Scientist: The surface this nanobody covers is a set of beta strands edged by helices and loops, on the rRNA maturation RNase YbeY from the Parcubacteria group.

The target sequence is MAGLVVTNTTKNRTPRLPFLRLKDAILGKKYELSVVIVGDALSRKRNTRHKHTPANILSFPYSQSEGEILLNPRQAKREYKKFKMTYQMFLVYLVIHGMLHLKGLRHGSTMSQAEARLLRRFSN

The starting nanobody is QVQLQESGGGLVQAGGSLRLSCAASGTDFIIGRMGWYRQAPGKEREFVAAIGRAGGTDYADSVKGRFTISRDNAKNTVYLQMNSLKPEDTAVYYCAVQLPRPYTYSSYFYWGQGTQVTVSS

The two are predicted to dock like this:
């Protein structure tokens, strides 16, 4: 097992993203990651900090070696232009962002530098 | 508002086997980490086994090599195959679903009502 499962709960096709390559690079090969593609309703339910707002991504650590990401492509589609990225680049950025949170990073210059470096490496 | 229904408990002689099942229902979200805990009379509830959605497993030392946890993600169901049962395994076995909060290791747990396993000498 590659330590990755991707589950799509939506009616749309799963975005083609380098989930395994990103997981191995950011979290390591031994990390167990679940990625769930969600719509607004489920994203909103799981966004307990901002209950009425769908999130574009949410990160849920279980342990130092296991975690979960909920990615909401519909919300990402609404927001990508604000970040001056293509939609595909923004999705890659969001996955990197979510994995860095699972790794324990918080918003700040260290995280922003890691995001920029990883986005250049995995943009494509 | 996750509902958990255990099944498969019962009476078995030492050395025997049982297979527990637990189905999760009452929710439209994807169940992450599922597991089993047990509580013997007069003792505190203790961890038995857990399995993540990607298949990683954890076991209590007392059951390693004898118990096997597995899951069917499509059915939101977790299983515990219990082999080489000992009288010390006698307990009520509880299914658990772990629901982590975002960005923290703090979790909310959902529990089943339990199923009795009795291992006679």
């Amino acid at each position: 097992m590659a330590g990755l499962v991707v589950t799509n709960t939506t009616k749309n096709r799963t975005p083609r993203l380098p989930f395994l390559r990103l997981k191995d690079a950011i979290l390591g090969k031994k990390y167990e990651l679940s990625v769930v593609i969600v719509g607004d309703a489920l994203s909103r339910k799981r966004n307990t900090r901002h209950k009425h707002t769908p999130a574009n991504i949410l990160s849920f650590p279980y342990s130092q070696s296991e975690g979960e990401i909920l990615l909401n492509p519909r919300q990402a589609k609404r927001e990508y232009k604000k970040f001056k990225m293509t939609y595909q680049m923004f999705l890659v950025y969001l996955v990197i962002h979510g994995m860095l949170h699972l790794k324990g990073l918080r918003h700040g210059s260290t995280m922003s530098q890691a995001e920029a470096r990883l986005l250049r490496r995995f943009s494509n | 508002q996750v509902q958990l229904q255990e099944s498969g408990g019962g009476l078995v002689q030492a050395g025997g086997s049982l297979r527990l099942s637990c189905a999760a229902s009452g929710t439209d979200f994807i169940i992450g980490r599922m597991g089993w805990y047990r509580q013997a009379p007069g003792k505190e509830r203790e961890f038995v086994a857990a399995i993540g959605r990607a298949g990683g497993t954890d076991y209590a030392d007392s059951v390693k090599g004898r118990f096997t946890i597995s899951r069917d993600n499509a059915k939101n169901t977790v299983y515990l195959q219990m082999n080489s049962l000992k009288p010390e395994d006698t307990a009520v076995y509880y299914c658990a679903v772990q629901l982590p909060r975002p960005y923290t290791y703090s979790s909310y747990f959902y529990w089943g009502q339990g199923t009795q396993v009795t291992v006679s000498s």

Colleague: Numbering runs sequentially along each chain, without an antibody scheme. All the structures and binding outcomes are computed, not measured.

Scientist: The binder's CDR3 rests Pro102 on target Phe60, and Tyr105 on target Pro61, Tyr62 and Ser63. I only have budget for improvements. Does P102G/Y105F qualify?

Colleague: It doesn't; predicted binding falls sharply. No reliable pose emerges. Glycine may loosen the loop, though the lost hydroxyl could also matter.

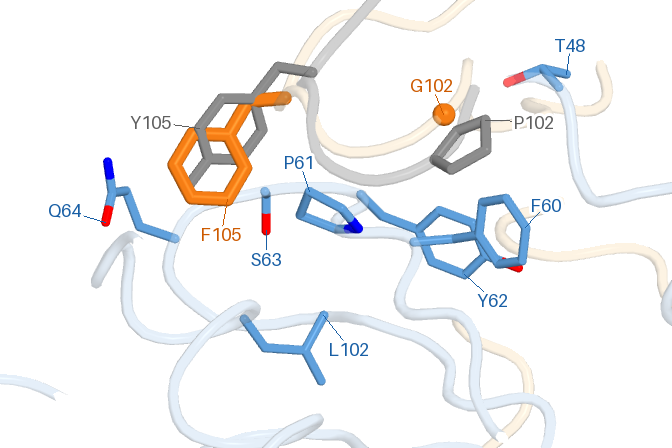
P102G/Y105F, with old side chains gray and new ones orange, near target Phe60, Pro61 and Tyr62 in blue. These views use one predicted model apiece and draw its polar contacts as dashes; the text goes by what most predictions agree on, which may be fewer bonds.

Scientist: Binder Phe29 touches target Leu42, and binder Gly32 grazes target Tyr62 and Glu68. Would F29W/G32F/Y105A be preferred over the parent, our best design so far?

Colleague: No, the parent is predicted to bind far better. Docking becomes uncertain, perhaps from crowding in CDR1 or losing the Tyr105 ring.

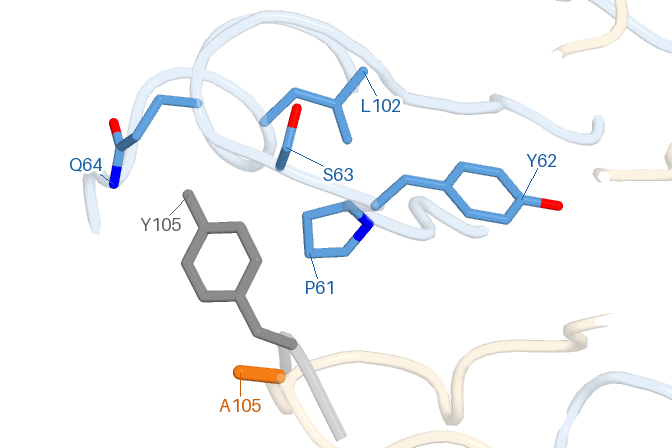
Y105A overlaid on the parent's pose, near target Pro61, Tyr62 and Ser63.

Scientist: Gly56 in CDR2 just reaches target Glu32. With G56K, gain, loss or no real change?

Colleague: No real change is predicted, so the parent stays. Lysine lies against target Glu32 and Glu66, but these contacts bring no evident benefit.

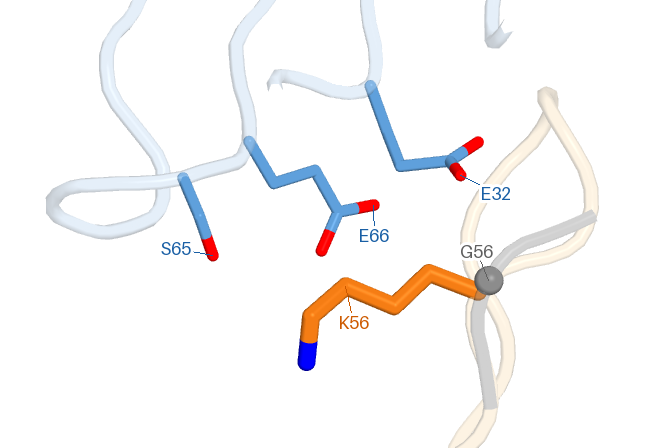
G56K beside target Glu32, Ser65 and Glu66.

Scientist: Binder Ile30 contacts target Thr9 and Val36, and binder Thr104 brushes target Pro61. Binder Tyr103 sits against target Arg49, Leu58, Ser59 and His101, hydrogen-bonding to the Ile57 and Ser59 backbones. What would you anticipate from I30Q/Y103W/T104V?

Colleague: A steep predicted decline, with no dependable pose. Tryptophan may be too large, or glutamine too polar.

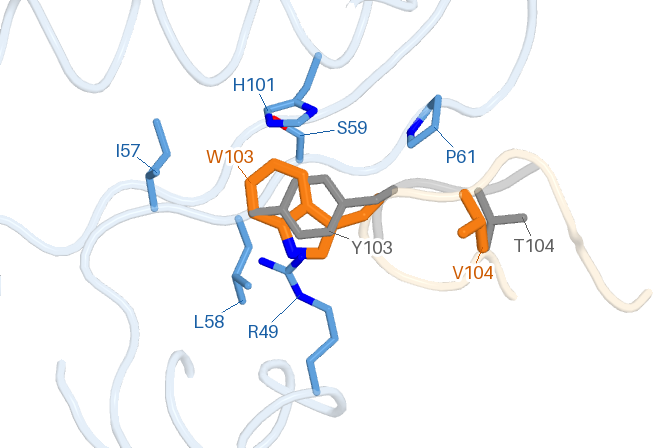
Y103W/T104V near target Leu58, Ser59 and His101.

Scientist: In CDR2, Arg53 touches target Val5 and Ser34 and hydrogen-bonds to Thr7, while Gly55 skims target Met1 and Glu32. Does R53H/G55Y earn a place in my budget?

Colleague: No, expected binding drops heavily. The placement is too uncertain to say why.

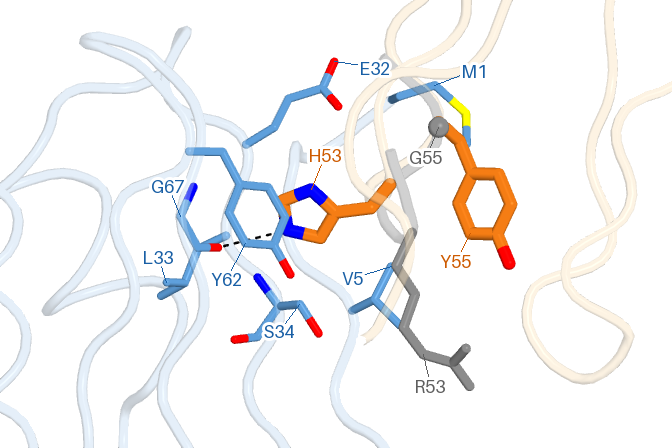
R53H/G55Y near target Val5, Glu32 and Ser34.

Scientist: Binder Leu99 leans on target Arg46, and binder Pro100 on target Phe60 and Tyr62. Is L99R/P100G/P102S preferable to the parent?

Colleague: No, the prediction strongly favors the parent. The design finds no clear pose. Losing both prolines may slacken CDR3, and arginine may repel target Arg46.

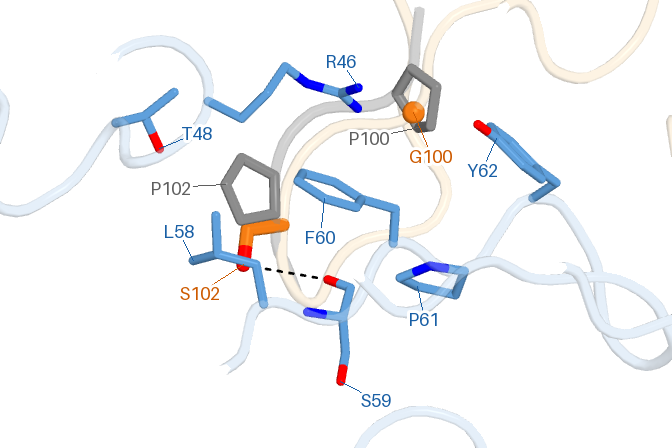
P100G/P102S near target Arg46, Phe60 and Tyr62.

Scientist: Say we engineer G56K/P100L/Y105K, changing the glycine near target Glu32 and two rings touching target Tyr62. Gain, loss or neither?

Colleague: A predicted gain, and this becomes the parent. Binder Leu100 covers target Phe60, Pro61 and Tyr62, with a backbone hydrogen bond to Arg46. The binder's Lys56 backbone bonds to target Glu32, and its Ile31 settles against target Val36, Glu68 and Leu70. Since G56K alone is neutral and Lys105 hardly makes contact, leucine's nonpolar packing is a plausible contributor, though nothing isolates it.

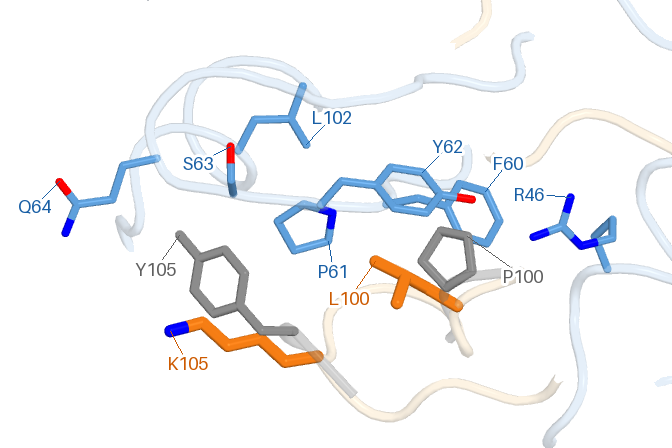
P100L/Y105K near target Arg46, Phe60, Pro61 and Tyr62.

Scientist: Binder Phe29 now touches target Lys45. What do you expect from F29Y/K56G/L100P, which also removes that lysine and leucine?

Colleague: A large decline in predicted binding. No pose is trustworthy; the reversions probably sacrifice useful contacts, and the added hydroxyl may hurt too.

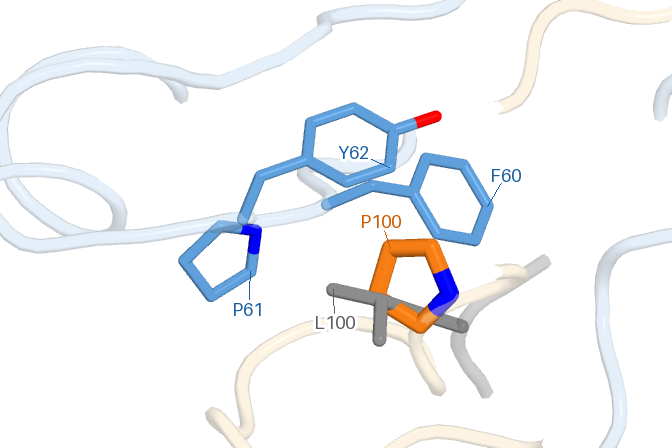
L100P beside target Phe60, Pro61 and Tyr62.

Scientist: K56R/L99V/L100P replaces residues touching target Glu32, Arg46 and Phe60, respectively. Does it qualify as an improvement?

Colleague: It doesn't; modelled binding goes down. Binder Arg56 hydrogen-bonds to target Ser65, but Val99 scarcely reaches target Arg46, Pro100 loses target Arg46 and Pro61, and Ile31 loses its packing. Those losses probably outweigh the new bonds.

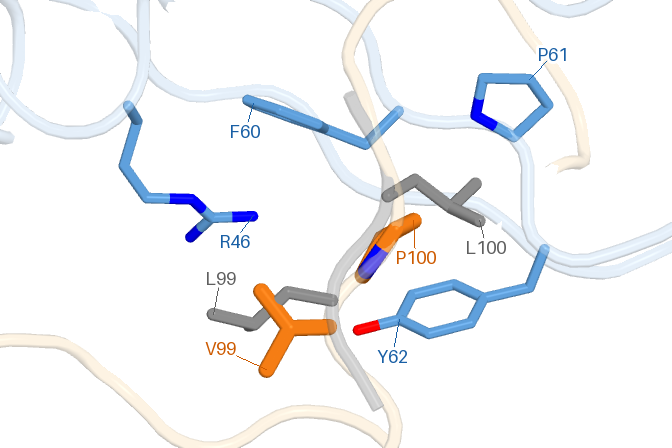
L99V/L100P near target Arg46, Phe60 and Tyr62.

Scientist: Binder Gly32 still grazes target Tyr62 and Glu68, and binder Asp58 sits near the like-charged target Glu66. Would you prefer G32S/D58E?

Colleague: No, the parent is expected to bind better. Serine touches target Tyr62 and hydrogen-bonds to Glu68, while the new glutamate has no steady partner. Binder Arg33 loses its packing against target Glu66, which may be the cost.

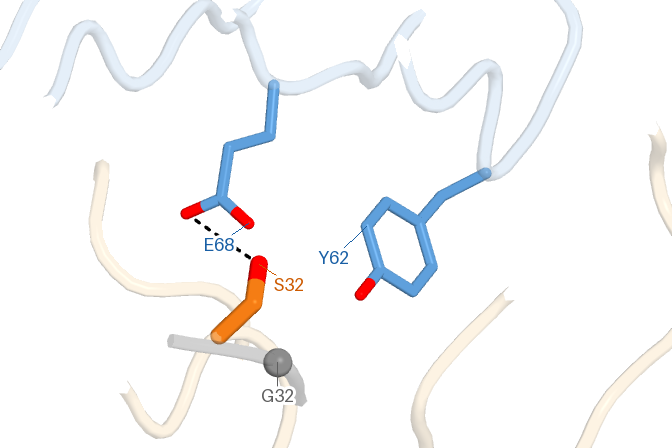
G32S beside target Tyr62 and Glu68.

Scientist: Take that glycine again, with binder Tyr103 on target Leu58 and His101, and binder Tyr108 brushing target Arg46. Is G32Y/Y103W/Y108E a gain, a loss or neither?

Colleague: A large predicted loss, without a convincing pose. Bulky rings at 32 and 103 may not fit, though neither is tested alone.

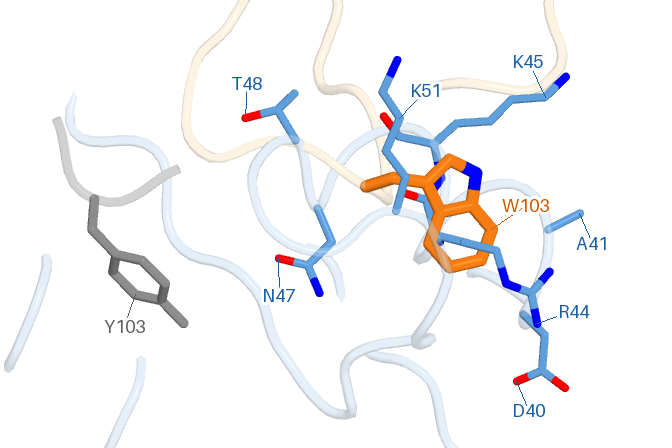
Y103W overlaid on the parent's pose, with target Arg44, Lys45 and Thr48.

Scientist: Binder Pro102 nestles among target Thr48, Leu58 and Phe60, and binder Lys56 lies along target Glu32 and Glu66. What would K56R/P102K do?

Colleague: Predicted binding declines steeply, and docking is unresolved. Arg56 allows a pose in an earlier design, so I suspect the charged lysine on a largely nonpolar patch.

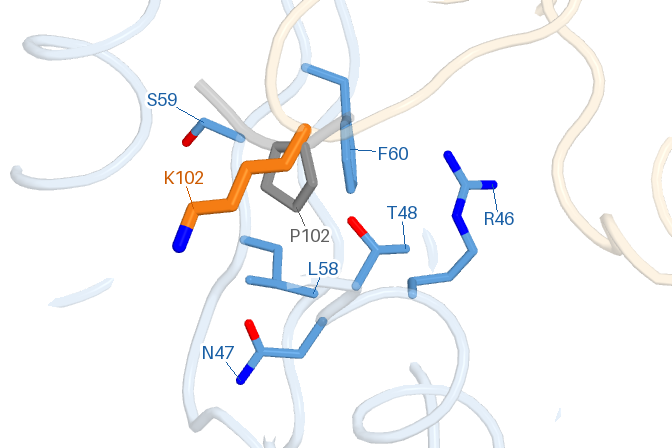
P102K near target Thr48, Leu58 and Phe60.

Scientist: Binder Asp28 only skims target Leu42, and binder Tyr103 still bonds to the target's Ile57 and Ser59 backbones. Is D28E/Y103F worth my budget?

Colleague: It is; predicted binding goes up, giving a new parent. Phe103 loses the bond to target Ile57 but keeps the backbone pairing with Ser59 and the packing on Leu58 and His101, so the hydroxyl seems dispensable. Binder Glu28 has no stable contact, while Phe29 gains target Thr9. The contacts don't reveal which mutation helps.

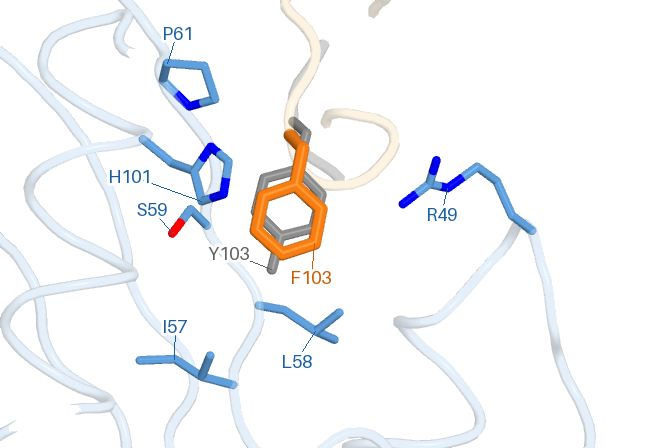
Y103F near target Ile57, Leu58, Ser59 and His101.

Scientist: Binder Arg33 touches target Tyr62 and salt-bridges Glu66, which binder Gly52 just reaches. Binder Leu100 covers target Phe60 through Tyr62. Would R33I/G52P/L100V beat the parent?

Colleague: No, the parent is modelled to bind far better. With no reliable pose, the lost charge pair, a constrained backbone and valine's shorter reach are all possible causes.

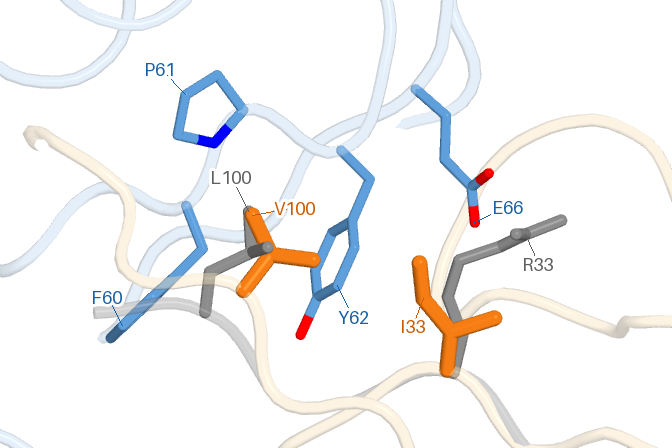
R33I/L100V overlaid on the parent's pose, near target Phe60, Tyr62 and Glu66.

Scientist: Binder Arg53 now lies against target Thr7 and hydrogen-bonds to it. Say we make R53P: gain, loss or no change?

Colleague: A predicted gain, and it is carried forward. Proline sits against target Tyr62, Glu66 and Glu68. Neighboring binder Ala54 gains contact with target Ser34 and a backbone bond to Glu66. Binder Arg33 loses its salt bridge, but Asp58 no longer sits close to that glutamate. The rigid ring probably shapes CDR2 to fit the strands.

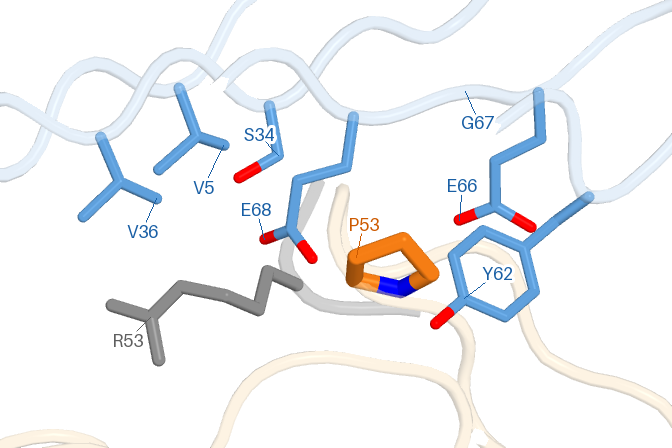
R53P near target Tyr62, Glu66 and Glu68.

Scientist: The binder's Gln98 backbone bonds to target Tyr62, and its Leu99 rests on target Arg46. What do you anticipate from Q98L/L99T?

Colleague: A large decline in computed binding. Both new residues barely reach the target, and binder Arg33, Ala54 and Lys56 lose contacts, although the salt bridge returns. This stretch may help seat the other loops.

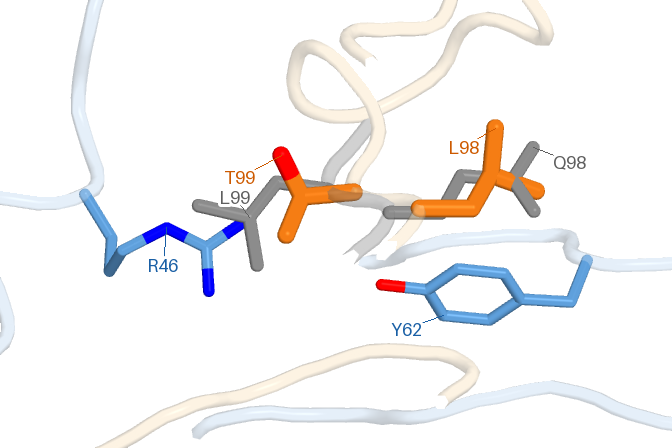
Q98L/L99T beside target Arg46 and Tyr62.

Scientist: Binder Phe29 now covers target Thr7, Thr9 and Val36, binder Pro53 meets target Tyr62, Glu66 and Glu68, and binder Asp58 has no steady partner. Does F29Y/P53R/D58N qualify?

Colleague: It doesn't; predicted binding falls sharply, leaving no clear pose. Undoing the helpful proline probably contributes, but earlier parents dock with Arg53, so the other mutations may share the blame.

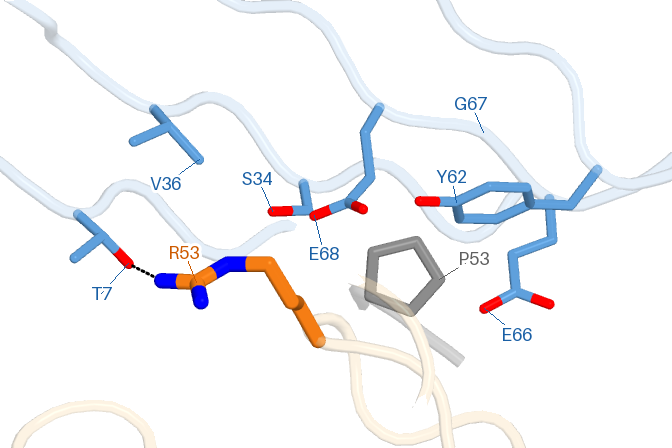
P53R near target Thr7, Tyr62, Glu66 and Glu68.

Scientist: Which design comes out best?

Colleague: The one carrying D28E/R53P/G56K/P100L/Y103F/Y105K. It is predicted to bind far better than the start, with moderate confidence in its interface.

Its sequence is QVQLQESGGGLVQAGGSLRLSCAASGTEFIIGRMGWYRQAPGKEREFVAAIGPAGKTDYADSVKGRFTISRDNAKNTVYLQMNSLKPEDTAVYYCAVQLLRPFTKSSYFYWGQGTQVTVSS

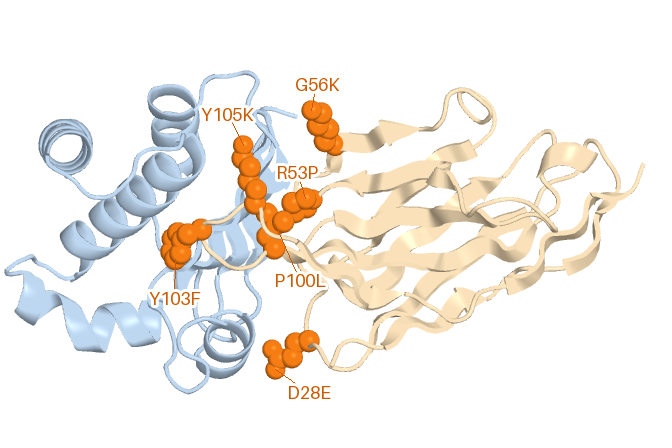
The final complex, with the target pale blue, the binder pale orange and side chains that differ from the start as orange spheres.

Scientist: So what does this target want from a binder?

Colleague: The predictions favor nonpolar CDR3 side chains along the target strand from Leu58 to Tyr62: Leu100, Pro102 and Phe103, whose backbone pairs with target Ser59. They also favor keeping binder Gln98 and Leu99 by target Tyr62 and Arg46. In CDR2, compact Pro53 and Ala54 fit around target Glu66, joined by Lys56. CDR1 supplies hydrophobic Phe29 and Ile31, tiny Gly32, and Arg33 against target Tyr62.

Designs that enlarge Gly32 or Phe29, replace Leu99 or Pro102, or put tryptophan at 103 all fare worse, though these warnings come from combined mutations. Overall, the predictions favor close packing and backbone hydrogen bonds over simply adding polar side-chain contacts.